User: What surface does this nanobody cover on its target, an antibiotic biosynthesis monooxygenase from Alphaproteobacteria?

Target: MTALTIIVEFETHEGREEEFTALIREHARKTLEEEPGCLRFEVIKPIERDGTPIPNKVMVNELYANEAAVTAHENNPRLTRVRAANAPLLKSSRLILARSLSAKTTDQGLTPQQLNASNDD

Starting nanobody: EVQLVESGGGLVQPGGSLRLSCAASRFSGEVLYMYWVRQAPGKGLEWVSEIDQDNGETKYPDSVKGRFTISRDNAKNTLYLQMNSLRPEDTAVYYCAAEVLRRENSYILYYYYYRGQGTLVTVSS

Backbone model:
Amino acid sequence: MTALTIIVEFETHEGREEEFTALIREHARKTLEEEPGCLRFEVIKPIERDGTPIPNKVMVNELYANEAAVTAHENNPRLTRVRAANAPLLKSSRLILARSLSAKTTDQGLTPQQLNASNDD
Amino acid sequence: EVQLVESGGGLVQPGGSLRLSCAASRFSGEVLYMYWVRQAPGKGLEWVSEIDQDNGETKYPDSVKGRFTISRDNAKNTLYLQMNSLRPEDTAVYYCAAEVLRRENSYILYYYYYRGQGTLVTVSS
């Protein structure tokens, strides 16, 4: 089963970013509490290369265990309230659905000794 | 350009009724949801109704369920909110809002959010 990533870039109306951030952080918290298939729901702030926050932009990075987990999220009864509360605060958003191609081994990590042995091979 | 224009607000006595209208211009995309939200004096925005434009399903918070009814007339591009059994705590500016999807492809979705300027409803003796 391949995990699915959802990345959303939100653009808020001027003066509404703080209110939106509070709402989306609460939504993230409740999603993690209510949906066992939601593995990550991170609220993040885009920045310039010099670290300056980009005004009126907020992002989320979501990870779901599989497609069924995404469907469960889409069917969460709470989503109506979330959409309705968020919509007046936003100008737009951009959603990207992606499949994770990065996998880690399920084994314990390699020791420095194990890494040296691998290089001899 | 998209416009949402609310009308029908006014002064009404407790127990009365009002019907709000929201005239919408044509959207450049797929309208997913339309909403009524309200803002009472000194309060944040409160969602009061949603209609799913695909299947017509309506939803309401408990505070208005049974008293408010959202509906639409797609031929006129008009959204309505019928408000019955009005209470003083329903006093607010009521806004119409829309969520519109524009697909670029199957994995990048652009959502655009529109709202009107609002119409005042005052419920008072």

Expert: It covers a helical stretch and the strand that follows. CDR1, CDR2 and framework residues face the target's T80, R83, A84, A87 and P88, while CDR3 pairs backbone to backbone with the target strand from K91 to L97. All structures and effects on binding here are a prediction model's plausible guesses, not measurements.

User: What happens with S28->T + Y110->H + Y111->I in the binder?

Expert: S28 has no stable contact, Y110 hydrogen-bonds to target R94, and Y111 pairs with target S93 while resting on L95. The variant is predicted to be harmless but no better, so the starting design stays. H110 touches R94 without the hydrogen bond, and I111 keeps only the backbone pairing. New contacts may compensate: binder E104 forms a salt bridge with R94, and binder I108 settles against target R94 and I96.

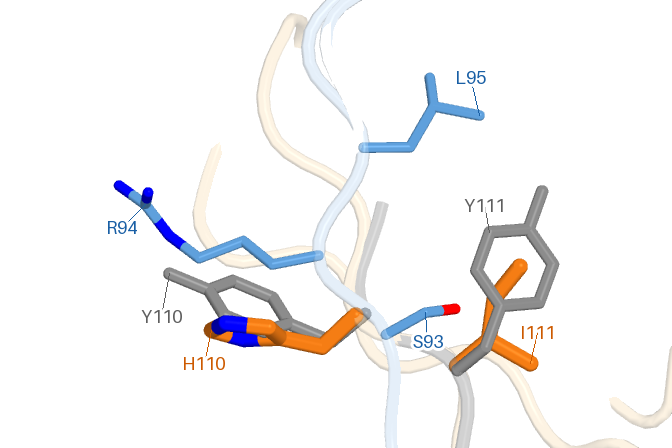
Y111->I and Y110->H beside target S93, R94 and L95, with old side chains gray, new ones orange and target residues blue. In every panel, a dashed line is a polar contact in that particular model; some don't hold up in repeat predictions, and the text doesn't count them.

User: How about E99->D + I108->P?

Expert: Binder E99 grazes target R83, and I108 brushes target R94, L95 and I96. The variant comes out far behind in the prediction, with no reliable placement on the target. Proline may distort the pairing stretch of CDR3, though its effect cannot be separated from that of the shorter acid.

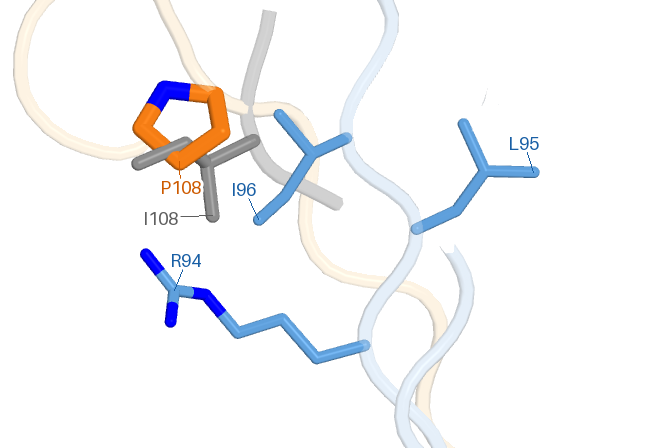
I108->P beside target R94, L95 and I96.

User: And Y35->W + L109->F?

Expert: Y35 in CDR1 lies against target R83, A84 and A87, while L109 meets target L95 through both backbone and side chain. Predicted binding is stronger, making this the best design so far. Both new residues keep the same partners. The broader tryptophan plausibly covers the small helix alanines more fully, but either replacement could contribute.

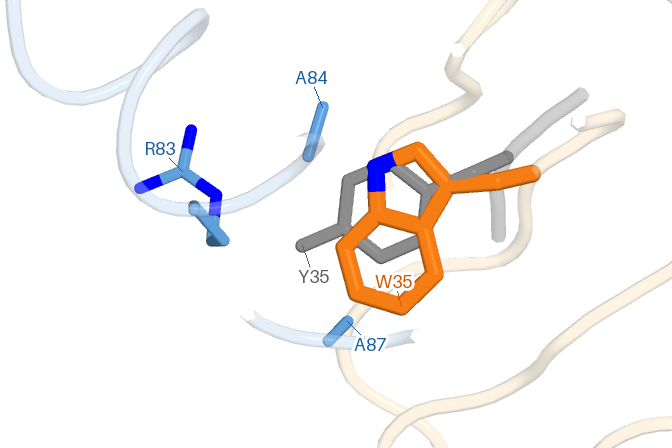
Y35->W against target R83, A84 and A87.

User: What does Y33->L + Y107->D do?

Expert: Y33 leans on target R83, and Y107 pairs with the backbone of target L97. This underperforms the best design so far in silico. L33 hardly reaches R83, and D107 loses the pairing. R83 gains a salt bridge with binder E99 but leaves binder W35. Lost aromatic cover and a frayed strand end are both possible causes.

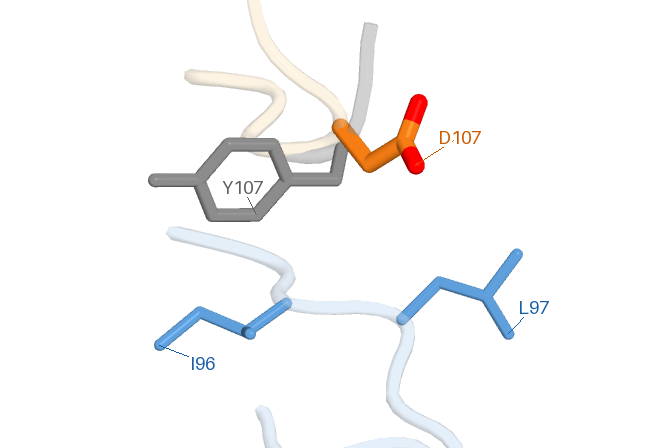
Y107->D near target I96 and L97.

User: What about D54->N + N105->S + Y110->N?

Expert: Only Y110 has a steady partner, target R94. The variant comes out ahead in the prediction, and all three replacements are carried forward. N54 and S105 make no lasting contact, and N110 only skims target S93 and R94. Binder E104 now forms a salt bridge with R94 and I108 reaches target I96, although binder V37 leaves target P88. Removing the tyrosine may give R94 room to meet the glutamate.

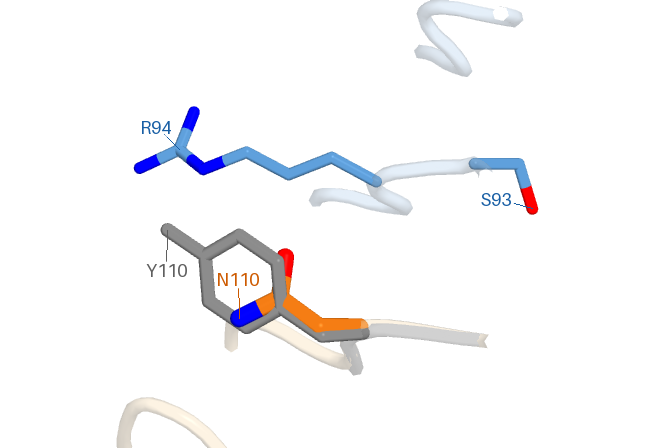
Y110->N beside target S93 and R94.

User: How does Y33->D + N110->Q fare?

Expert: Y33 covers target R83, while N110 has little contact with the target strand. Predicted binding is weaker, so neither replacement stays. D33 and binder E99 both form salt bridges with R83, and Q110 touches target R94 and hydrogen-bonds to the S93 backbone, while binder Y111 slips off target L95. Polar contacts compete with water, so these may not repay the loss of the ring.

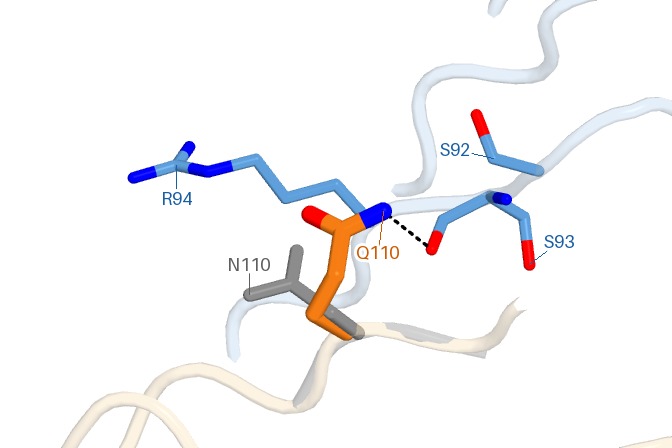
N110->Q with target S92, S93 and R94.

User: And I108->L + Y113->F?

Expert: I108 rests on target R94 and I96. Y113 sits among target A87, L90 and S92, pairs with K91 and hydrogen-bonds to S93. The combination is predicted to be harmful. L108 keeps its partners, and F113 keeps the packing and pairing but lacks the hydroxyl for S93. That loss, or leucine's different branching, may be responsible.

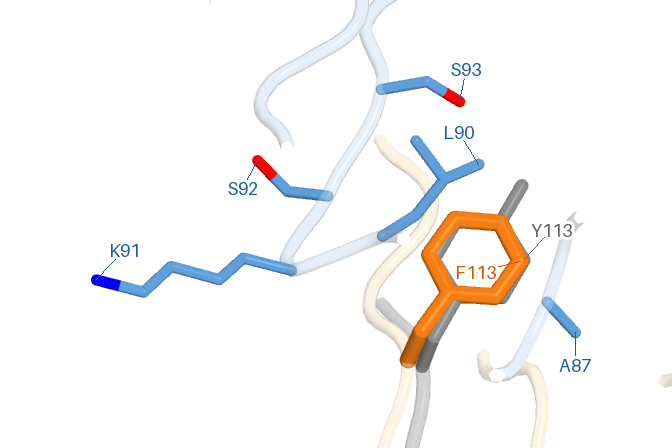
Y113->F among target A87, L90, K91, S92 and S93.

User: What if the original tyrosines return, with W35->Y + N110->Y?

Expert: W35 spans target R83, A84 and A87, and N110 skims target S93 and R94. The variant falls behind in the prediction. Y35 covers only the alanines. Y110 hydrogen-bonds to R94, but binder E104 loses its salt bridge and binder I108 its packing. This fits the idea that tyrosine here displaces its neighbors' contacts, though the smaller ring at 35 may also cost something.

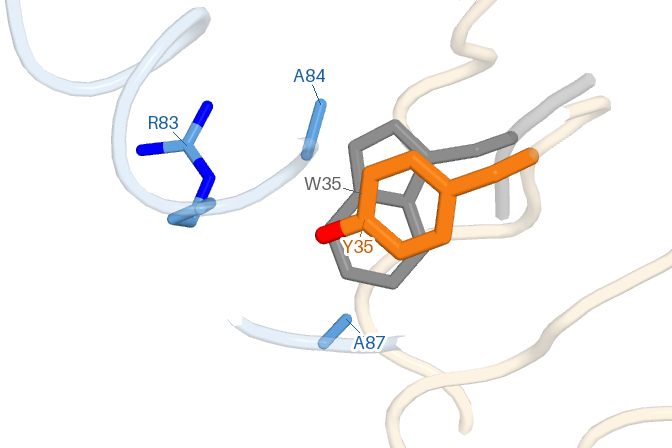
W35->Y against target R83, A84 and A87.

User: What comes of Y33->N + Y111->Q?

Expert: These rings lie on target R83 and L95, respectively, and Y111 also pairs with target S93. Predicted binding is much weaker. Q111 retains only the backbone bond, N33 scarcely meets R83, and binder W35 loses that arginine too. Stripping both rings from R83 is a likely contributor, since aromatic faces suit its flat, charged tip.

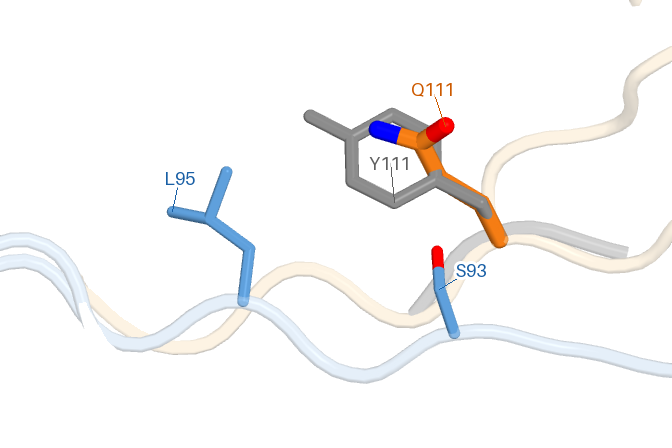
Y111->Q beside target S93 and L95.

User: How about S28->P + K59->A?

Expert: S28 has no steady partner. K59 in CDR2 touches and hydrogen-bonds to target T80, with its positive charge near target R83. This outperforms in silico and becomes the best design so far. A59 only grazes T80, and P28 stays clear of the target. Relief of charge repulsion may outweigh the lost bond, and proline may also stiffen CDR1.

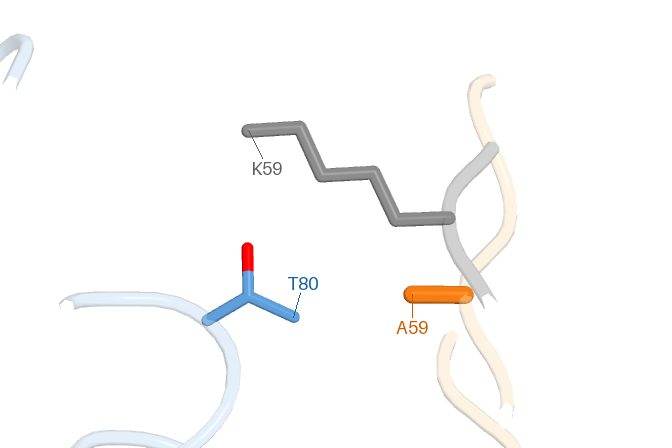
K59->A near target T80.

User: And Y33->H + Y112->A + Y113->N?

Expert: Y33 contacts target R83, Y112 contacts target S92, and Y113 nestles among target A87, L90, K91 and S92. The prediction puts this far behind. H33 still touches R83 and adds a hydrogen bond, but A112 hardly reaches the strand, and N113 keeps just L90 and the K91 backbone bond. The small side chains probably leave the junction of helix and strand poorly covered.

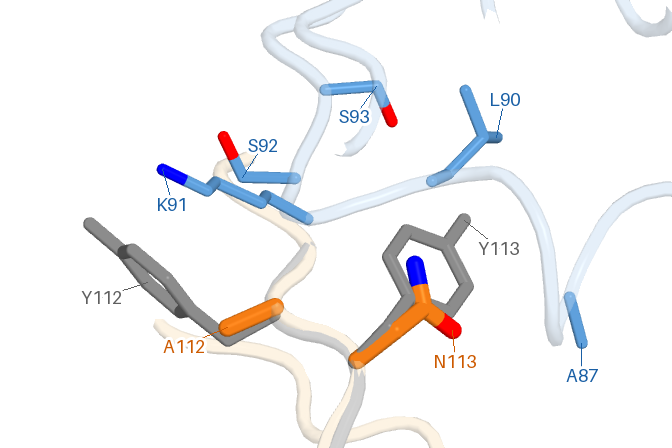
Y113->N and Y112->A with target A87, L90, K91, S92 and S93.

User: What does F109->A + Y111->S do?

Expert: Both rings rest on target L95, and their backbones pair with target L95 and S93, respectively. Predicted binding is about unchanged, and the best design so far stays. Both side-chain contacts vanish while both backbone bonds survive, suggesting that the main chain matters most at these positions.

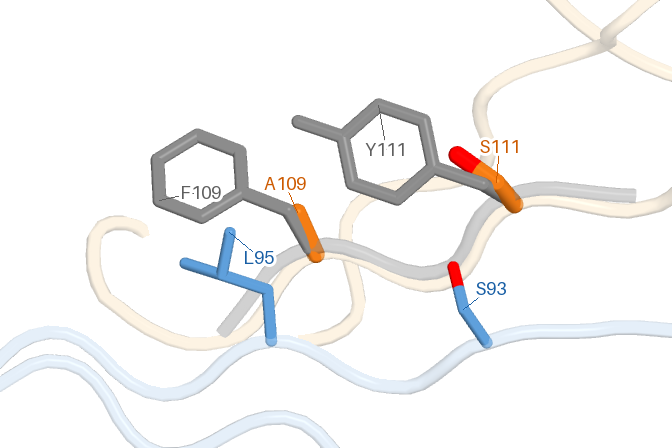
Y111->S and F109->A beside target S93 and L95.

User: What about I108->N + F109->R?

Expert: I108 lies across target R94 and I96, and F109 on target L95. The variant underperforms in silico. N108 retains only I96, and R109 only its backbone bond. Binder Y113 gains a hydrogen bond to target S93, but the binder loses the E104 salt bridge, Y107 pairing and Y111 packing. A polar residue and a positive charge near R94 may unsettle this whole stretch.

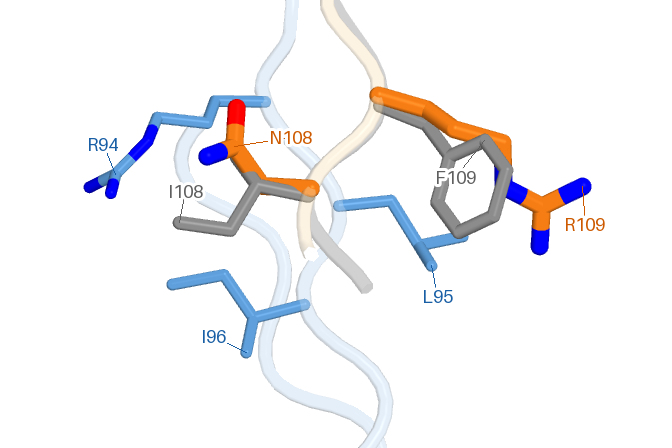
F109->R and I108->N with target R94, L95 and I96.

User: How does Y33->R + Y111->P turn out?

Expert: Y33 sits against target R83, while Y111 pairs with target S93 and touches L95. This is predicted to be very harmful, and no trustworthy complex emerges. Arginine would probably repel R83, and proline lacks the amide hydrogen used in strand pairing. Either could be the cause.

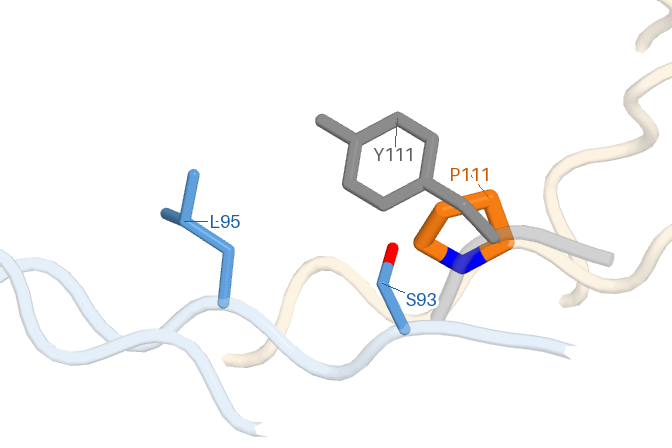
Y111->P beside target S93 and L95.

User: And Y107->L + Y112->F?

Expert: Y107 bonds to the backbone of target L97, and Y112 rests on target S92. Predicted binding weakens. The new residues keep both interactions, so the contacts do not explain the result.

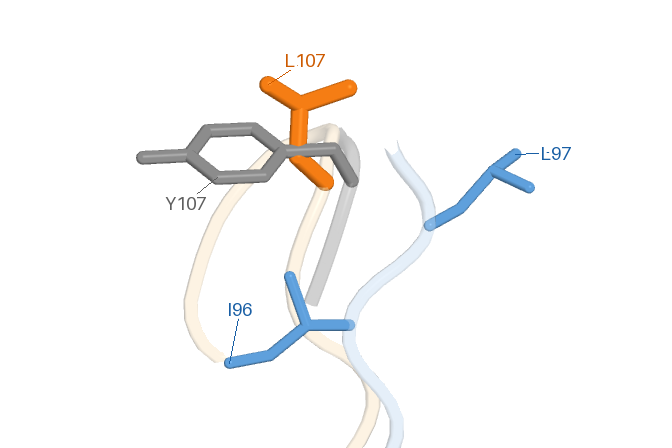
Y107->L near target I96 and L97.

User: What happens with W35->E + I108->T?

Expert: W35 covers target R83, A84 and A87, and I108 covers target R94 and I96. The variant underperforms by a wide margin in silico. E35 merely brushes the alanines, and T108 loses I96. Binder Y33 and Y113 gain hydrogen bonds and E99 meets R83, but these apparently cannot make up for the lost nonpolar surface.

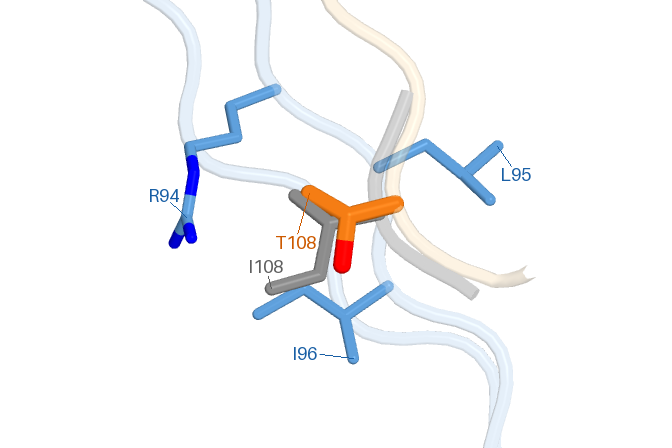
I108->T beside target R94, L95 and I96.

User: How about F109->P + N110->Y?

Expert: F109 pairs with and lies against target L95, while N110 lightly touches target S93 and R94. This comes out far behind in the prediction. P109 keeps both L95 contacts, Y110 hydrogen-bonds to R94, and binder V37 and Y113 gain contacts. However, the binder loses the E104 salt bridge, the Y107 pairing and I108's contact with target I96. Proline may bend the strand while tyrosine again competes for R94.

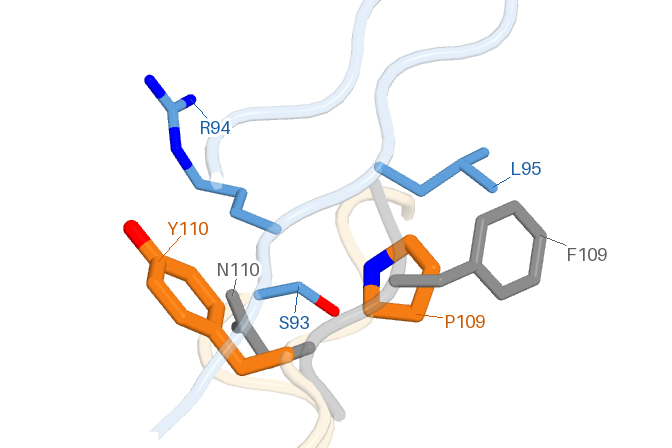
F109->P and N110->Y with target S93, R94 and L95.

User: Which design is best overall?

Expert: It carries S28->P + Y35->W + D54->N + K59->A + N105->S + L109->F + Y110->N. Its predicted binding is far stronger than the starting design's, and its interface is modelled with confidence.

Final nanobody: EVQLVESGGGLVQPGGSLRLSCAASRFPGEVLYMWWVRQAPGKGLEWVSEIDQNNGETAYPDSVKGRFTISRDNAKNTLYLQMNSLRPEDTAVYYCAAEVLRRESSYIFNYYYYRGQGTLVTVSS

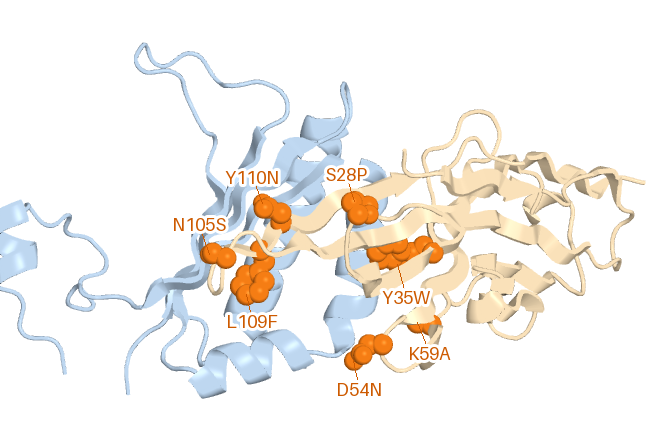
The whole final complex, with the target pale blue, the binder pale orange and side chains that differ from the start as orange spheres.

User: So what does this target want from a binder?

Expert: The replacements come in groups, so individual preferences are inferences. Against the target helix, the predictions favor broad aromatics: Y33 on target R83, W35 over R83 and the nearby alanines, and Y113 where helix meets strand. Binder E50 supplies a salt bridge to R83, and a small neutral residue appears to suit binder position 59.

Along the target strand, they favor backbone pairing through binder positions 107, 109, 111 and 113, with the tyrosines at 107 and 112 retained. The rings at 109 and 111 appear dispensable. Isoleucine at 108 suits target I96, and asparagine at 110 seems to leave target R94 available to binder E104.

The predictions argue against proline in the pairing stretch, positive charge near either target arginine, and trading the packing at binder positions 33, 35, 108 or 113 for small polar or charged side chains, even when new hydrogen bonds or salt bridges appear.